# A nanobody against an eL8-family protein

The target is a ribosomal protein eL8/eL30/eS12/Gadd45 domain-containing protein from Lactobacillaceae: MTNQEKAQQLLGLVRRAGQLTTGEQFTLASIRDRSAKLVILANDASDNTLKQFRDKTASYQISLDETFTKADLSAAIGMKRTVVAIKDAGFADKLKALLS

The starting binder is a 125-residue nanobody: EVQLVESGGGLVQAGGSLRLFCAASGFTVSDAFMAWLRQAPGKRREWVAYIYLDGSTTYADSVRDRFTISRDNAKNTVSLQMNSLKPEDTAIYFCAALIRERGPGGGYFYSNLHWGQGTQVTVSS

Backbone model:
């Protein structure tokens, strides 16, 4: 199985264990306070959404991943979402390694 | 009906070893992403080890080189060998599963997370 498929499995665990930040406003808050260790943004989000999160994560030096479509991200976590954040460094490091 | 039952917990001296078992029913363990997590008193539940559908494994840094996750397809179990135990390994250990399921269009998706009831591990100094 591919590393992307392994990352989807791990994301599902992270969300279902209650350790995934979901939604635009909560994700932005976690970037601003630097608690986000990894932001995952759907690559088929609107241009305005893509620019907003690319600019914000770059400004706060937060890792950003754009590997997933909205459909793939939503299937992995079991809810419709365009953007999520991982605050736990251990999960974030493993996800970054799988998605690199 | 999906069930996960952990066993093998107990009291052990620091430096000792334990082996935990997770018996699965209602699905085949090779069709699932399987994990061990733990929750120490007053702390958040943290991940420990994963075994992916292809049998590859990943470990938390705090347990790397001391713990080994294994899958036995014939017995439909997942196990966690815990060596060189430390008092900070004291926790309730949970087995968890995300089962791969076929969707209406022929693709795959993952189930809700299934949990066991947990097994207590206590490491005395």
């Amino acid at each position: 199985m591919t590393n992307q498929e392994k990352a989807q499995q791990l994301l599902g665990l992270v969300r279902r264990a209650g350790q995934l930040t979901t939604g635009e406003q909560f994700t932005l808050a976690s970037i601003r306070d630097r608690s986000a260790k990894l932001v995952i943004l759907a690559n088929d989000a609107s241009d305005n959404t893509l620019k907003q999160f690319r600019d914000k994560t770059a400004s706060y030096q937060i890792s950003l991943d754009e590997t997933f479509t909205k459909a793939d991200l939503s299937a992995a976590i079991g809810m419709k979402r365009t953007v999520v954040a991982i605050k736990d460094a251990g999960f974030a490091d493993k996800l970054k390694a799988l998605l690199s | 009906e999906v069930q996960l039952v952990e066993s093998g917990g107990g009291l052990v001296q620091a430096g000792g070893s334990l082996r935990l078992f997770c018996a699965a029913s209602g699905f085949t363990v090779s069709d699932a992403f399987m994990a061990w997590l733990r929750q120490a008193p007053g702390k958040r539940r943290e991940w420990v080890a994963y075994i992916y559908l292809d049998g590859s494994t990943t470990y938390a840094d705090s347990v790397r080189d001391r713990f080994t996750i294994s899958r036995d397809n014939a017995k439909n179990t997942v196990s966690l060998q815990m060596n060189s135990l430390k008092p900070e390994d004291t926790a309730i250990y949970f087995c968890a599963a995300l089962i791969r399921e076929r969707g209406p269009g022929g693709g795959y998706f993952y189930s809700n997370l299934h949990w066991g009831q947990g097994t207590q591990v206590t490491v005395s100094s």

## The site

The nanobody covers a helical stretch of the target from Lys6 to Arg16, and also reaches Met1 in a loop and Phe91 and Lys94 in another helix. Residues are numbered sequentially along each chain, not by an antibody scheme.

All structures and outcomes here are computed, and no binding has been measured. Each variant is built on and compared with the baseline, the best design so far.

## CDR2 and CDR3 along the helices

Does the Thr58Asp+Leu98Glu variant gain or lose affinity compared with the baseline?

Prediction: It loses a great deal of affinity. In the baseline, binder Thr58 rests against target Lys94, and binder Leu98 against target Gly12 and Arg16. The variant cannot be placed reliably, so its contacts are unknown. Glutamate may suit leucine's packing role poorly, but this pair does not separate the edits.

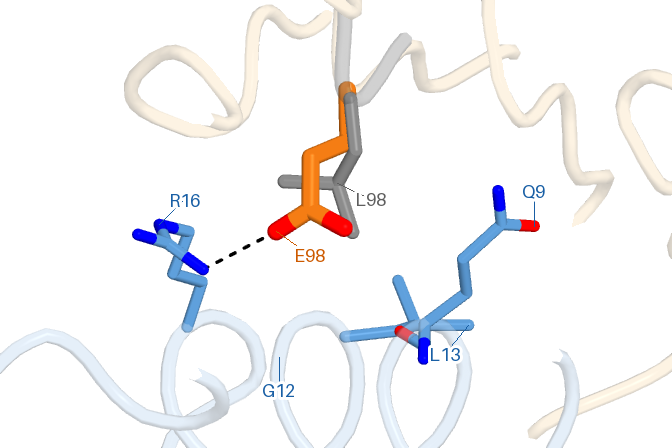
Leu98Glu near target Gln9, Gly12, Leu13 and Arg16, with the old side chain gray, the new one orange and target residues blue. Here and below, any dashes link polar atoms that lie close in one sampled model; the text follows the consensus of the predictions, so the two can differ.

After Tyr52Arg, does the binder bind more or less avidly?

Prediction: Far less avidly, it seems. Binder Tyr52 lies against target Lys6, whereas the arginine variant has no dependable placement. Trading a flat ring for a positive charge beside lysine plausibly costs packing and adds repulsion.

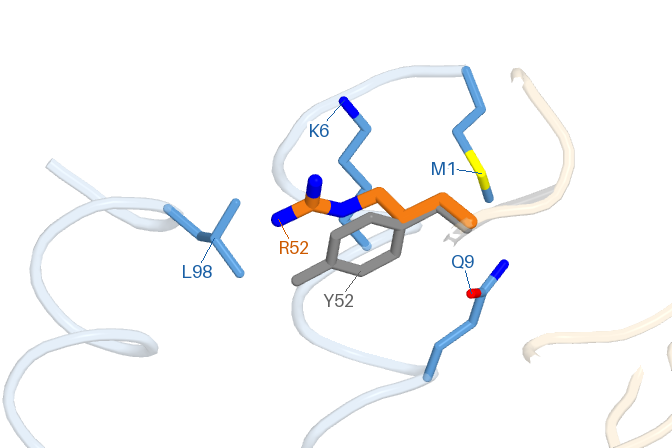
Tyr52Arg laid onto the baseline pose, near target Met1, Lys6 and Gln9.

Would ordering Asp54Asn give me a better binder?

Prediction: No, a much worse one. Binder Asp54 touches target Met1 and forms a salt bridge with target Lys6. The new contacts are uncertain, but asparagine keeps the size and removes the charge, suggesting that the carboxylate matters.

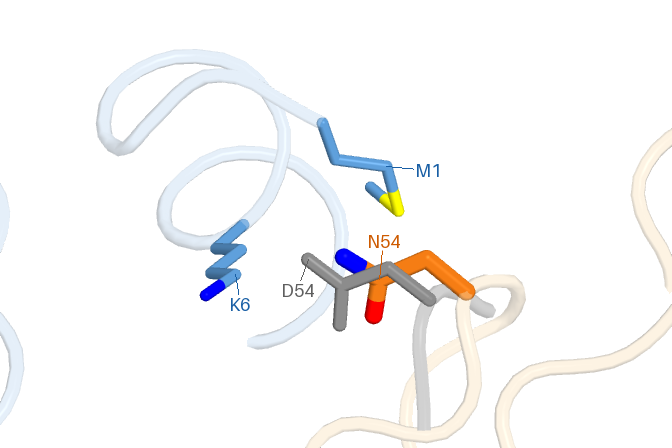
Asp54Asn beside target Met1 and Lys6.

Does Asp54Leu leave the target bound more firmly than the baseline does?

Prediction: No, far less firmly. Leucine could in principle nestle against target Met1, but it cannot pair with Lys6, and no convincing complex emerges. Nonpolar surface appears to be no substitute for aspartate's charge.

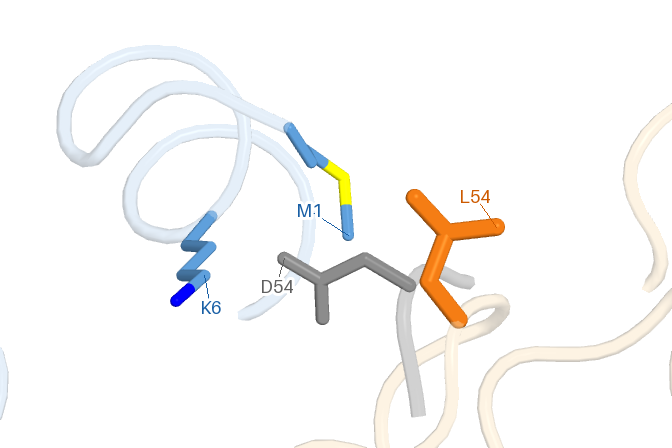
Asp54Leu beside target Met1 and Lys6.

What happens to binding if we go with Tyr52Trp?

Prediction: Binding gets weaker, though less drastically than with arginine. The variant's position on the target is unresolved. Tryptophan may preserve some of tyrosine's aromatic contact with target Lys6 while fitting the space less well.

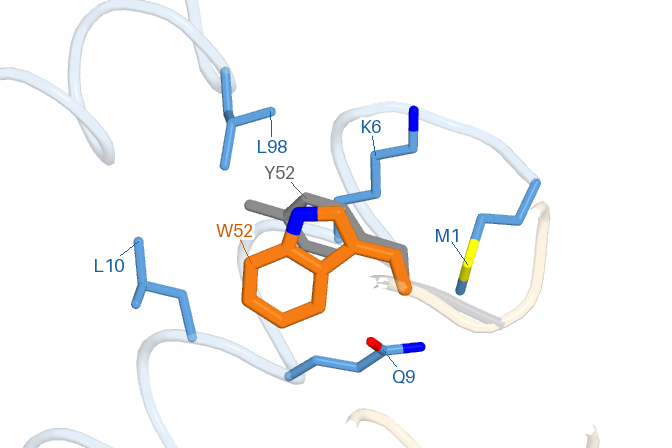
Tyr52Trp laid onto the baseline pose, near target Lys6, Gln9 and Leu10.

Does Tyr110Asn make the binder–target association less stable?

Prediction: Yes, association becomes less stable. Binder Tyr110, in CDR3, leans against target Gln9 and hydrogen-bonds to it. Short, polar asparagine may offer too little packing surface, although its own contacts cannot be assigned.

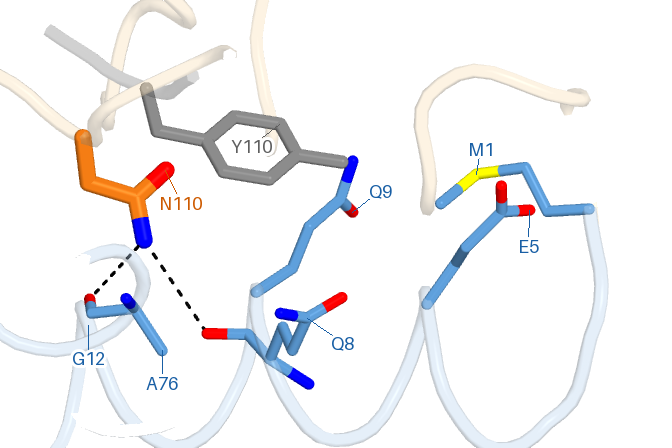
Tyr110Asn near target Glu5, Gln8, Gln9 and Gly12.

Does the Tyr52Gln variant gain or lose affinity?

Prediction: It loses affinity sharply. Glutamine can hydrogen-bond but has no ring to lay against target Lys6, and no trustworthy arrangement results. Since glutamine is neutral, repulsion alone probably does not explain the arginine result.

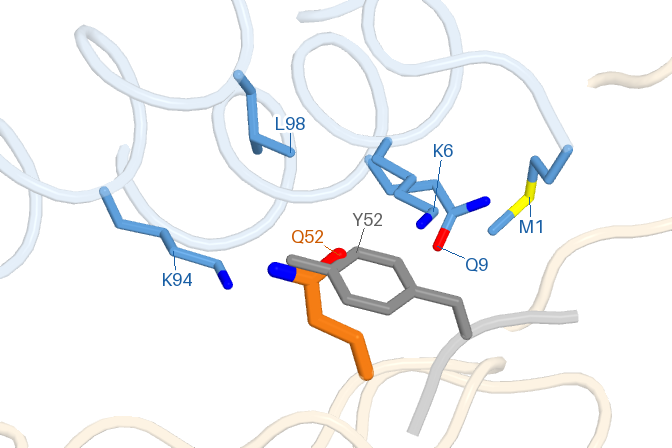
Tyr52Gln near target Met1, Lys6 and Gln9.

After Asp54Ser, is the target bound more or less avidly?

Prediction: Much less avidly, it seems. Serine cannot reproduce the salt bridge to target Lys6, and the binding geometry becomes doubtful. Asparagine, leucine and serine differ in size and polarity, so the missing charge is their likeliest shared problem.

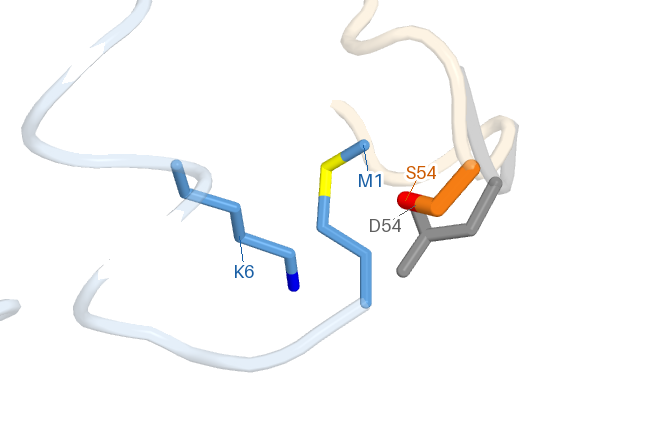
Asp54Ser beside target Met1 and Lys6.

Would Tyr52Ile+Tyr59Leu give me a better binder than I have now?

Prediction: No, a far worse binder. No clear binding mode remains. Binder Tyr59 hydrogen-bonds to target Lys94 through its backbone, which leucine could also do. Suspicion therefore falls on the ring lost beside target Lys6, though neither edit is tested alone.

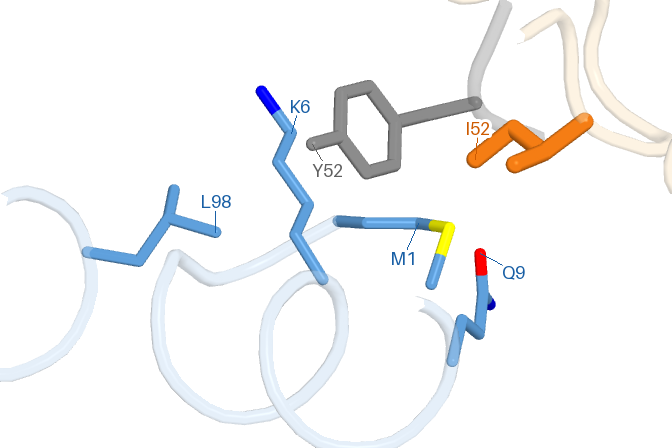
Tyr52Ile near target Met1, Lys6 and Gln9.

Does Leu98Arg leave the target held more firmly?

Prediction: No, much less firmly. Binder Leu98 sits against target Gly12 and Arg16, and where its replacement would sit is unclear. Arginine might repel Arg16, but the earlier glutamate-containing variant also fares badly, consistent with a preference for nonpolar packing over either charge.

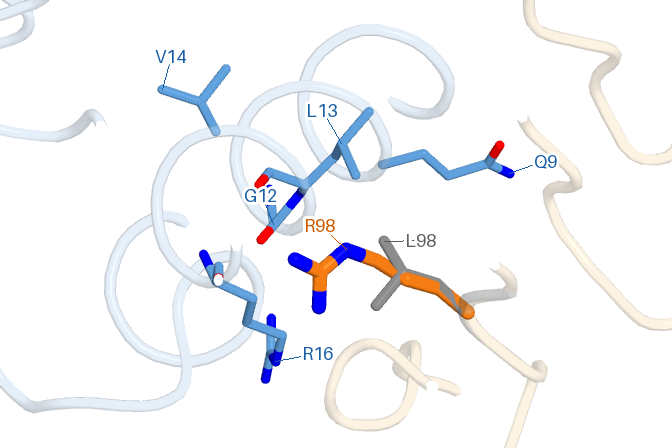
Leu98Arg laid onto the baseline pose, near target Gly12, Leu13 and Arg16.

What happens to binding with Leu53Phe+Ser56Tyr?

Prediction: Binding gets much weaker. Binder Leu53 only grazes target Met1 and Gln9, while binder Ser56 hydrogen-bonds to target Lys6. The added rings might crowd CDR2 or disrupt that bond, but without a reliable structure or separate edits the cause stays open.

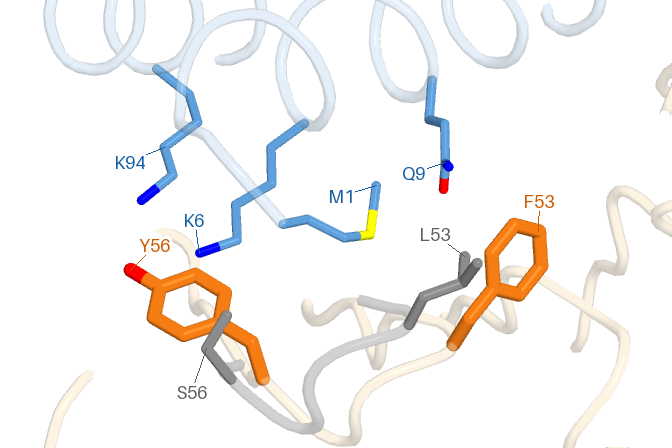
Leu53Phe+Ser56Tyr near target Met1, Lys6, Gln9 and Lys94.

## Around target Gln9 and Leu13

Does Phe33His make the association less stable?

Prediction: Yes, far less stable. Binder Phe33, in CDR1, nestles among target Gln9, Leu10 and Leu13. Histidine's contacts are undetermined, but its smaller, more polar ring is presumably a poor partner for those leucines.

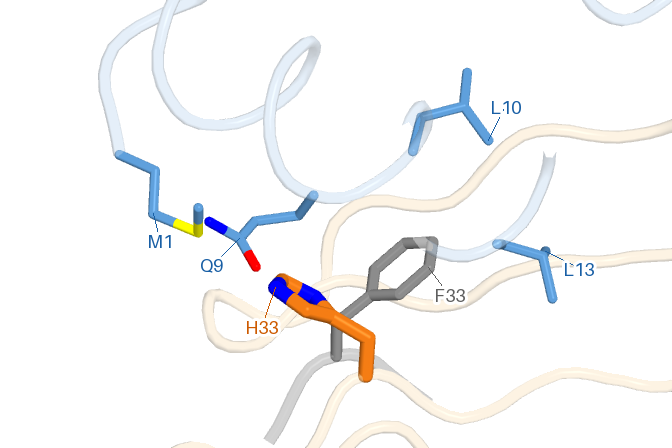
Phe33His near target Gln9, Leu10 and Leu13.

Does the Phe33Tyr variant gain or lose affinity?

Prediction: It loses affinity heavily. Tyrosine adds only a hydroxyl, yet the binder no longer finds a well-defined position. The patch formed by target Leu10 and Leu13 may lack room or a bonding partner for a polar group.

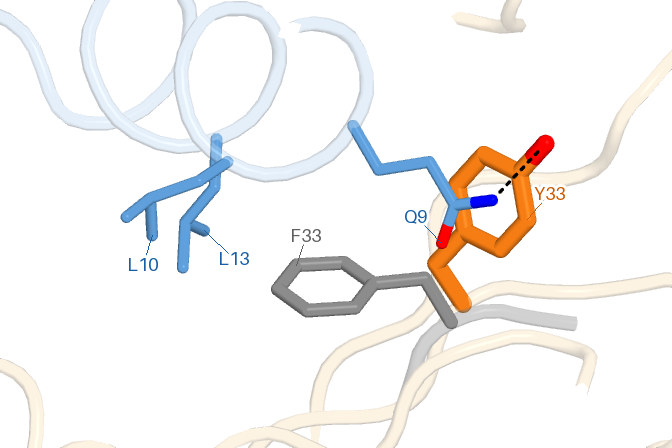
Phe33Tyr near target Gln9, Leu10 and Leu13.

After Ala35Asn+Tyr110Leu, does the binder bind more or less avidly?

Prediction: Far more avidly, it seems, and this variant becomes the baseline. Binder position 35, in CDR1, only brushes target Leu13 before and after. Binder Leu110 gives up tyrosine's hydrogen bond to target Gln9 but still lies against it, and its backbone now hydrogen-bonds to target Arg16. Meanwhile, binder Leu98 loses its packing with target Gly12, and binder Leu113 with target Arg16.

Leucine may let CDR3 settle differently while supplying packing that asparagine at 110 cannot. However, the edits arrive together, so neither can claim the gain.

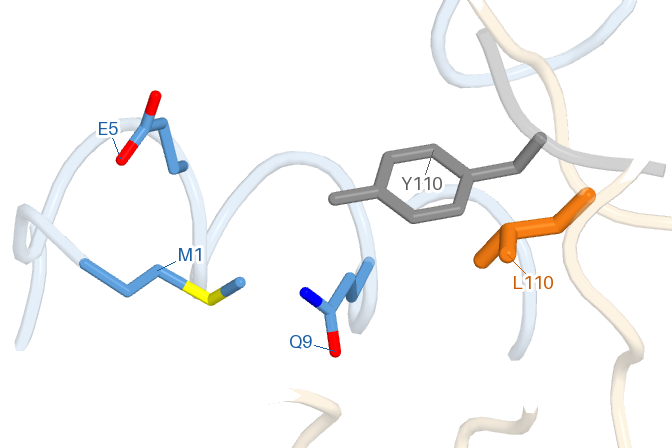
Tyr110Leu near target Met1, Glu5 and Gln9.

## The target's positive side chains

Would ordering Thr58Asp give me a better binder than this baseline?

Prediction: Yes, a better binder, and the edit is carried into the baseline. Binder Asp58 keeps threonine's contact with target Lys94 and adds a salt bridge to it. Binder Asp61 loses its own bridge to that lysine, and binder Tyr50 its packing against target Phe91, so position 58 may simply be the better place for the charge.

This points to Leu98Glu as the trouble in the earlier pairing, although that variant has a different baseline.

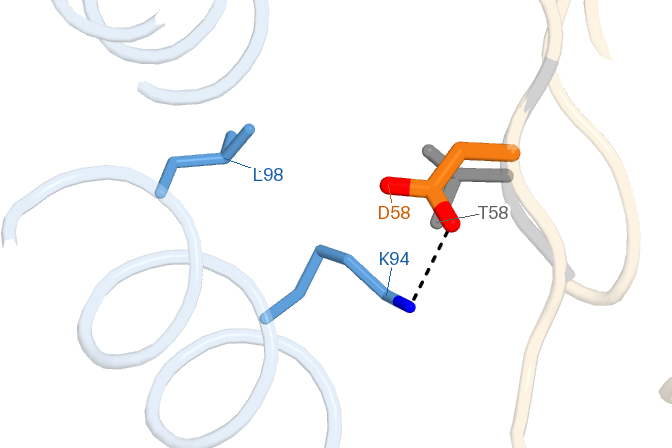
Thr58Asp near target Lys94 and the target's own Leu98.

Does Tyr52Glu+Ser111Glu leave the target bound more firmly?

Prediction: No, far less firmly. In the baseline, binder Tyr52 lies against target Lys6 and Gln9, and the backbone of binder Ser111 hydrogen-bonds to target Arg16. Glutamates look complementary to lysine and arginine, yet no credible complex emerges. Losing the ring is a plausible cause, though Ser111Glu may contribute.

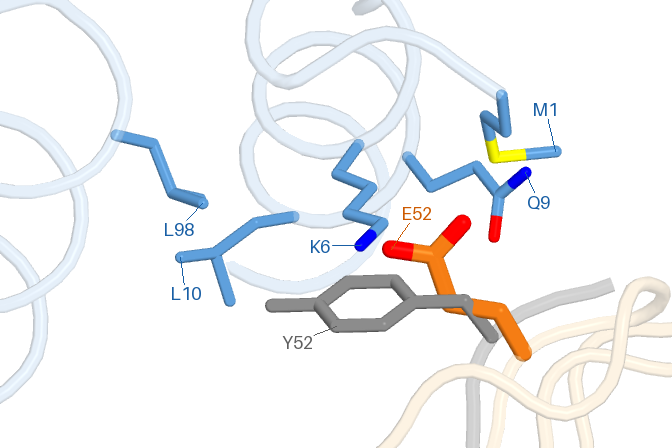
Tyr52Glu laid onto the baseline pose, near target Lys6, Gln9 and Leu10.

## The whole interface

The best design overall carries Ala35Asn+Thr58Asp+Tyr110Leu, has a confidently modelled interface, and is predicted to bind far better than the start: EVQLVESGGGLVQAGGSLRLFCAASGFTVSDAFMNWLRQAPGKRREWVAYIYLDGSTDYADSVRDRFTISRDNAKNTVSLQMNSLKPEDTAIYFCAALIRERGPGGGYFLSNLHWGQGTQVTVSS

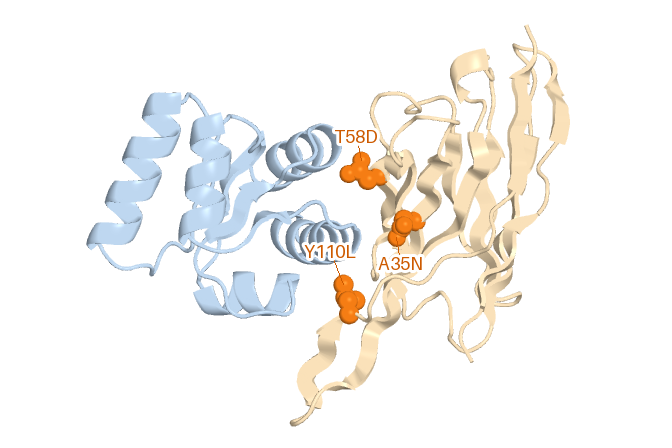
The final complex, with the target pale blue, the binder pale orange and side chains that differ from the start as orange spheres.

The predictions favor a nonpolar core over target Leu10, Leu13, Ala17 and Phe91, supplied by binder Phe33, Trp47, Tyr50, Leu98 and Leu113. Of these, only 33 and 98 are probed by edits, and they prefer phenylalanine and leucine. The backbones of binder Leu110 and Ser111 engage target Arg16, with Leu110 favored in combination with Asn35.

In CDR2, the predictions favor tyrosine at 52 against target Lys6 and Gln9, aspartate at 58 facing target Lys94, and aspartate at 54. In the final model, Asp54 hydrogen-bonds to the backbone of target Met1, so its value may extend beyond the original salt bridge.

They disfavor polar rings at binder position 33, charge at 98, neutral replacements at 54, asparagine at 110, and bulky rings at 53 and 56 together. Every tested replacement of Tyr52 is also disfavored, alone or in its pair, even when it offers a charge opposite to the target's.